# Nanobody mutations against a DUF2442 domain-containing protein

The target was a DUF2442 domain-containing protein from Betaproteobacteria.

Target sequence: MHGIPISHQVRILERSVYGFWVDLGNERLYAAYADFPWFADATIEQISDVRRPSADHLYWPALDVDLAVASLRDPAAFPLIAR

Starting nanobody, numbered sequentially along the chain: QVQLVESGGGSVQPGESLRLSCQASGRISKIYTMAWYRQAPGKQRELVARILGNLPPVYGDSAWGRFTISRDNTRNTVYLQMTSLNVEDTAVYYCNGFIGLSGSSGQGDQYWGRGTQVTVSS

All structures and binding changes here were computed by a structure prediction model, and none was measured.

## CDR1 and CDR2 around target Pro37

The first design, L52F+G53T+N54T, was expected to reduce affinity sharply. Binder Leu52 had packed against target Tyr33, Ala34, Pro37 and Ala40, while Gly53 grazed target Asp41 and the Asn54 backbone hydrogen-bonded to it. The mutant could not be placed reliably, perhaps because the added bulk crowded CDR2.

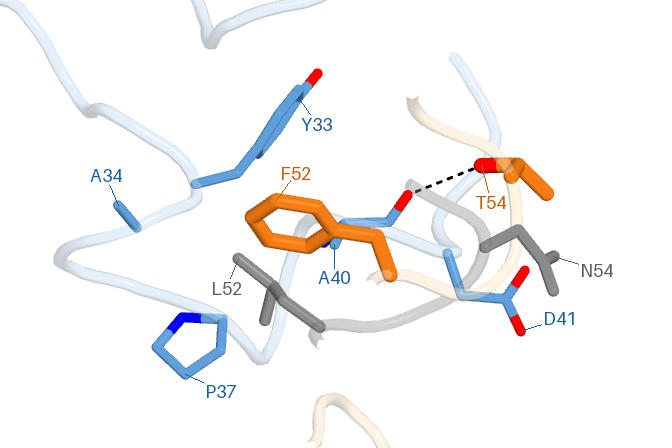
L52F and N54T near target Pro37 and Asp41, with old side chains gray, new ones orange and target residues blue. Each close-up shows one of several predicted models, with close polar atoms joined by dashes; the text follows the consensus of the predictions, so the two can differ.

Y32H+L52N+F98A was strongly disfavored by the calculation and gave no dependable pose. Binder Tyr32 and Phe98 had both rested on target Pro37 and Trp38, with Phe98 also reaching Leu80. Smaller or more polar replacements probably left this hydrophobic patch poorly covered.

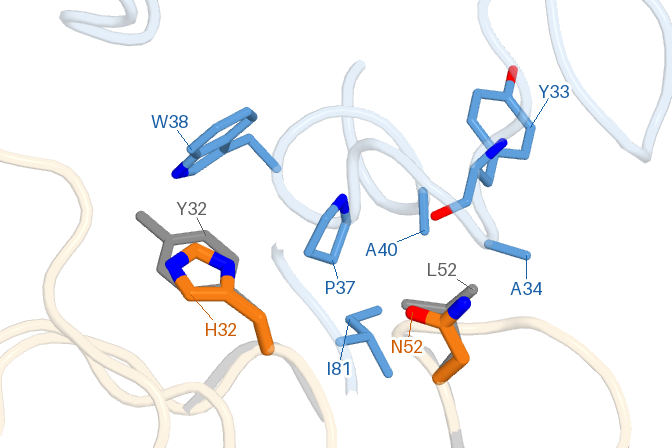
L52N and Y32H, overlaid on the earlier pose, near target Ala34, Pro37 and Trp38.

For K30E+Y32A+G108W, the predicted effect was very negative, with the binding mode uncertain. The mutations removed the binder's Tyr32 ring, put a like charge near target Asp41, and added bulk where Gly108 had only brushed target Trp38. Any of these could have hurt.

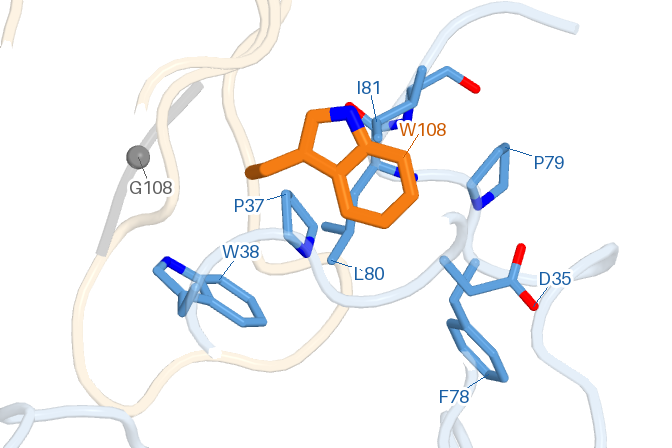
G108W, overlaid on the earlier pose, near target Trp38 and Leu80.

The calculation heavily disfavored Y32W+L52M and settled on no clear pose. Both replacements could in principle still cover target Pro37, which suggested that shape mattered as well as hydrophobicity.

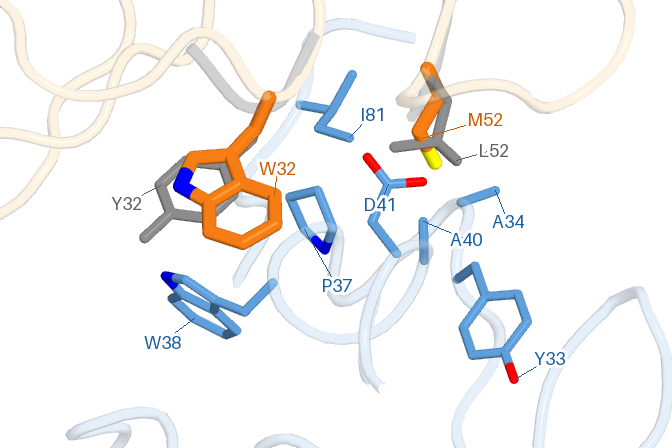
L52M and Y32W, overlaid on the earlier pose, near target Pro37 and Trp38.

L52Y+S105D was also expected to reduce affinity greatly, without a reliable complex. Binder Ser105 had no stable contact, so a ring at 52 was the more obvious suspect, though the new negative charge could have contributed. The starting nanobody remained the working design.

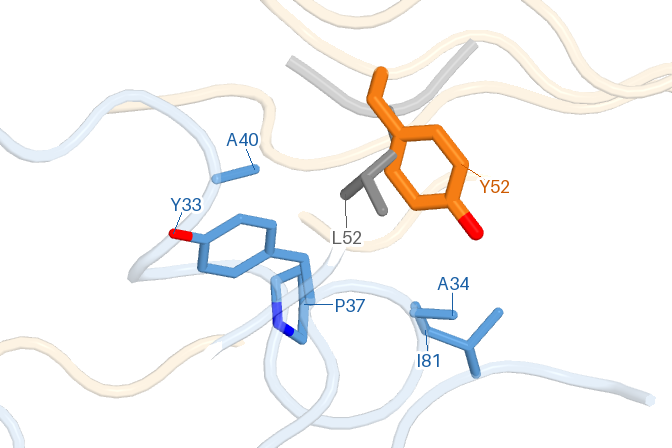
L52Y, overlaid on the earlier pose, near target Tyr33, Ala34 and Pro37.

## The target's aspartates and the CDR3 contacts

N54K+G100R was expected to enhance affinity greatly and became the working design. Binder Gly100 had made no lasting contact, whereas Arg100 packed against target Asp64, formed a salt bridge with it, and hydrogen-bonded to the Leu63 and Asp64 backbone. Lys54 kept the backbone bond to target Asp41 and added packing, while binder Lys30 gained a salt bridge there. Positive charge seemed to suit both acidic sites, though the mutations' shares were not separated.

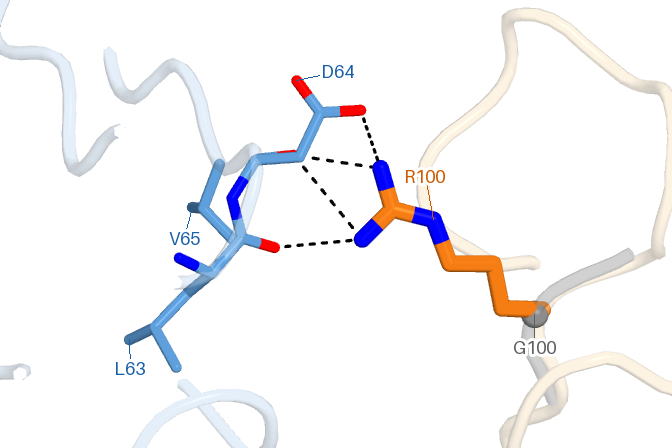
G100R beside target Leu63, Asp64 and Val65.

The predicted effect of Y32H+L52N+K54H was strongly negative, and no convincing pose emerged. Even with binder Arg100 present, the design apparently could not tolerate more polar residues over target Pro37 together with losing the lysine beside Asp41.

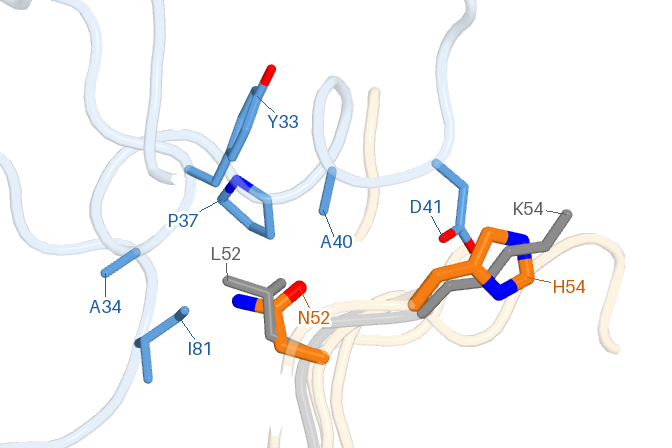
L52N and K54H, overlaid on the earlier pose, near target Pro37 and Asp41.

Q107R+Q110Y was strongly disfavored, leaving the placement unresolved. Binder Gln107 had packed on target Trp38 and hydrogen-bonded to it and the Asp66 backbone. Gln110 had lain along target Leu80 to Ala82, bonding to their backbone. Larger side chains may have been unable to reproduce that geometry.

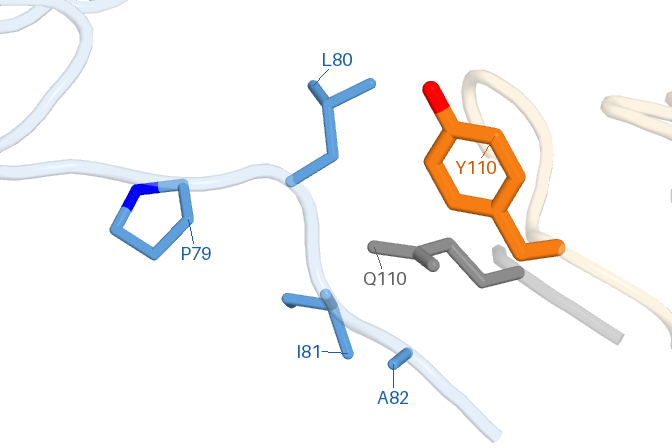
Q110Y near target Leu80, Ile81 and Ala82.

With K54N+R100S+Q107P, affinity was expected to drop steeply, and the pose was again uncertain. The binder gave up the positive charges it had gained beside target Asp41 and Asp64, and proline could not donate the hydrogen bonds that glutamine can.

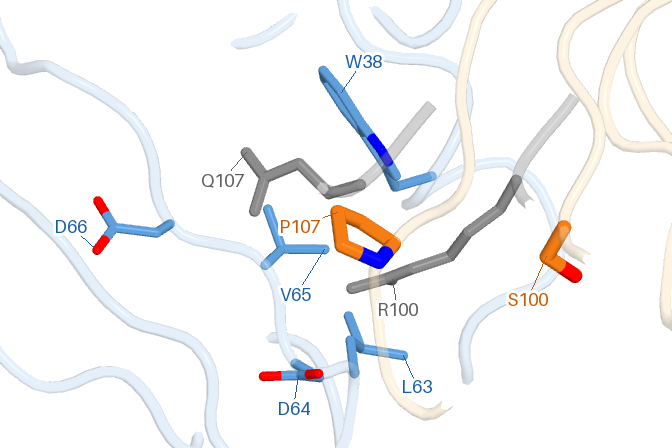
Q107P and R100S near target Trp38, Asp64 and Asp66.

## Around target Ile81 and Ala82

The calculation disfavored R50S+L52I. Binder Arg50 had packed on target Ile81 and hydrogen-bonded to the Ala82 backbone, while serine made no consistent contact. Ile52 touched target Ala34 and Pro37 but gave up Tyr33 and Ala40. Either loss could have mattered.

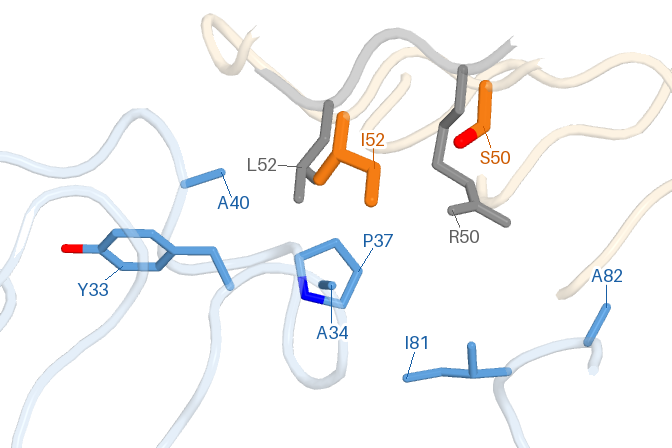
L52I and R50S near target Ala34, Pro37, Ile81 and Ala82.

T33I+N96V had a positive predicted effect and was carried forward. Binder Ile33 kept threonine's contact with target Ile81 and also reached Pro37. Asn96 had hardly met target Ala82, whereas Val96 packed on Ile81, as binder Trp112 now did too. Better nonpolar coverage apparently outweighed binder Tyr37 losing its contacts with target Ala82 and Arg83.

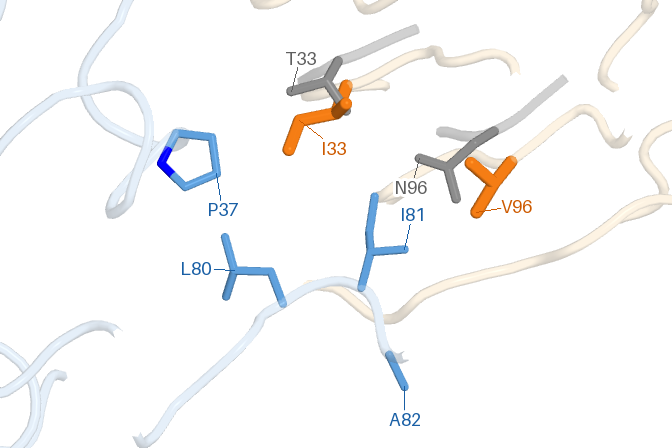
T33I and N96V near target Pro37 and Ile81.

I33T+K54N+V96N was expected to reduce affinity. Binder residue 33 lost target Pro37, and residues 96 and 112 lost Ile81. Asn54 traded packing on target Asp41 for another hydrogen bond. Restored contacts from binder Tyr37 and Arg50 did not appear to compensate, which supported the hydrophobic pair without isolating it.

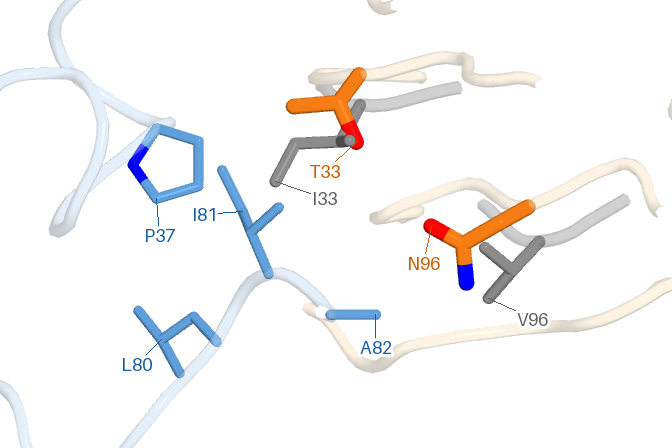
I33T and V96N near target Pro37 and Ile81.

## The surface from target Tyr33 to Asp41

L52I+V58E+S105P was favored by the calculation and became the working design. Binder Ile52 packed on target Ala34 and Pro37, where leucine had most recently touched Tyr33, Pro37 and Ala40, and binder Leu55 picked up Ala40. Glu58 only skimmed target Ala34, and Pro105, like serine, stayed out of steady contact. These contacts did not clearly explain the gain, but isoleucine was evidently acceptable at 52, making R50S the likelier problem earlier.

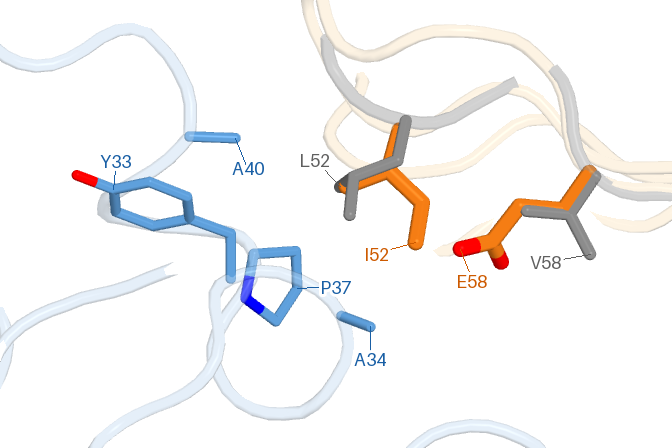
L52I and V58E near target Tyr33, Ala34, Pro37 and Ala40.

For Y32W+I52T, the predicted effect was sharply negative. Binder Trp32 still packed on target Pro37 and Trp38, but the smaller, polar Thr52 lost Ala34. Binder Arg100 also lost its packing and backbone-directed hydrogen bonds at target Leu63 and Asp64, suggesting that the disturbance spread across the interface.

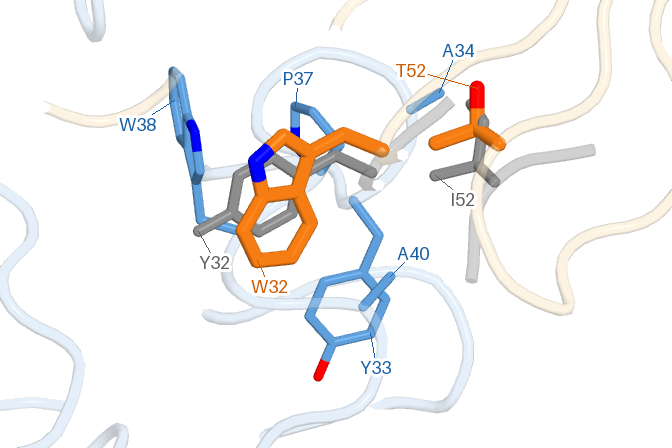
I52T and Y32W near target Ala34, Pro37 and Trp38.

Y32W+R100F was expected to reduce affinity greatly. The pose shifted: binder Phe100 lay on target Pro37 and Trp38, abandoning arginine's Asp64 site, and Trp32 moved to Ala34, Pro37 and Ala40. Binder Ile33 and Ile52 both lost Pro37, and Ile52 lost Ala34. New contacts from Ile33 to target Leu80 and from Gly106 to the Leu63 backbone were apparently poor substitutes.

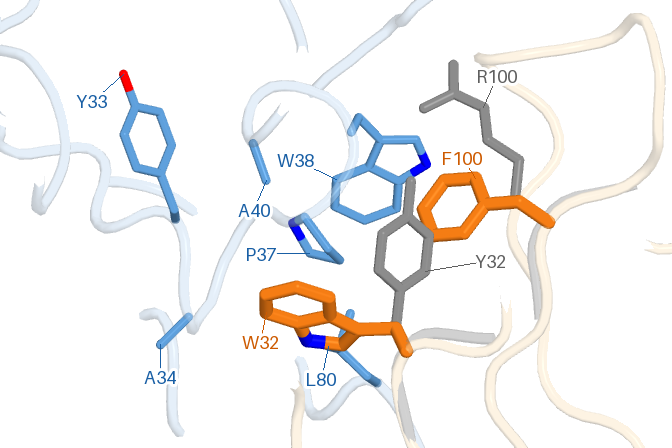
Y32W and R100F near target Pro37 and Trp38, with the old binder overlaid on the new pose.

The calculation strongly disfavored K54V+L55F. Binder Val54 kept the backbone bond to target Asp41 but lacked lysine's packing and charge. Phe55 touched target Tyr33 and Ala40 as leucine had, and binder Arg100 lost its packing on Asp64. These modest changes only partly explained so large a drop.

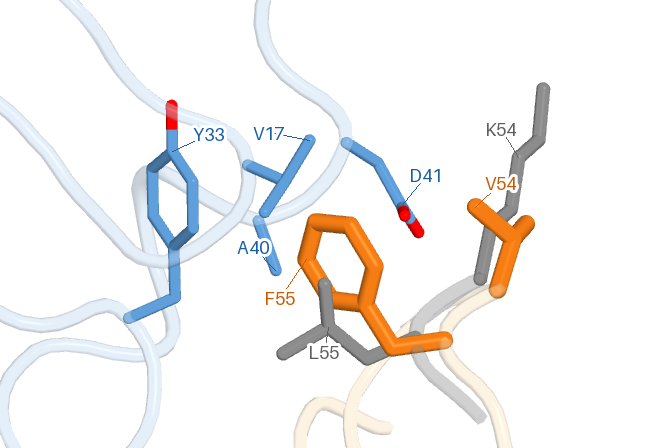
L55F and K54V near target Tyr33, Ala40 and Asp41.

Y32N+F98I had a very negative predicted effect and no trustworthy pose. It removed the binder's aromatic rings from target Pro37, Trp38 and Leu80, probably stripping away central packing.

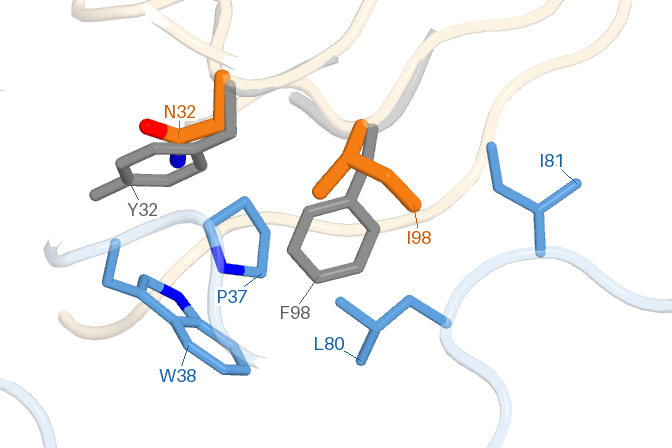
F98I and Y32N, overlaid on the earlier pose, near target Pro37, Trp38 and Leu80.

## The interface as a whole

The best design carried T33I+L52I+N54K+V58E+N96V+G100R+S105P. It had a confidently modelled interface and was expected to bind much more strongly than the start.

Final sequence: QVQLVESGGGSVQPGESLRLSCQASGRISKIYIMAWYRQAPGKQRELVARIIGKLPPEYGDSAWGRFTISRDNTRNTVYLQMTSLNVEDTAVYYCVGFIRLSGSPGQGDQYWGRGTQVTVSS

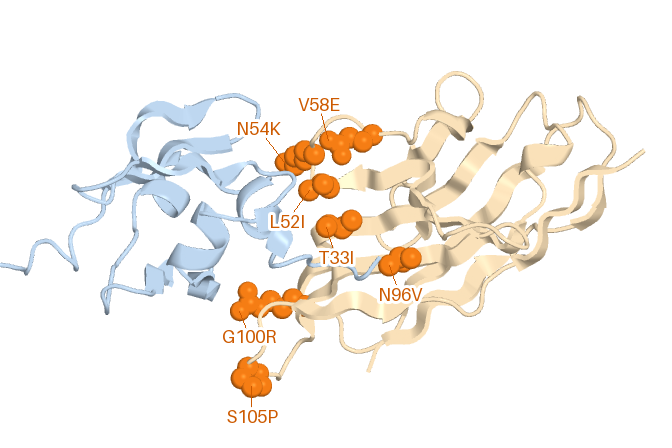
The final complex, with the target pale blue, the binder pale orange and mutated side chains as orange spheres.

The predictions favored a hydrophobic center. Binder Tyr32 and Phe98 covered target Pro37, Trp38 and Leu80, while Ile33 and Val96 packed on Ile81. Ile52 and Leu55 covered target Tyr33, Ala34, Pro37 and Ala40, with leucine also workable at 52.

Around that center, they favored positive charge and hydrogen bonding: binder Lys30 and Lys54 at target Asp41, Arg100 at Asp64, and Gln107 and Gln110 at the Asp66 and Ala82 backbone.

The calculations argued against replacing those glutamines or binder Tyr32 and Phe98, putting aromatic or polar residues or methionine at 52, shortening Arg50, or removing the positive charges facing the aspartates. Every design changed several residues, so these preferences were inferred from combinations.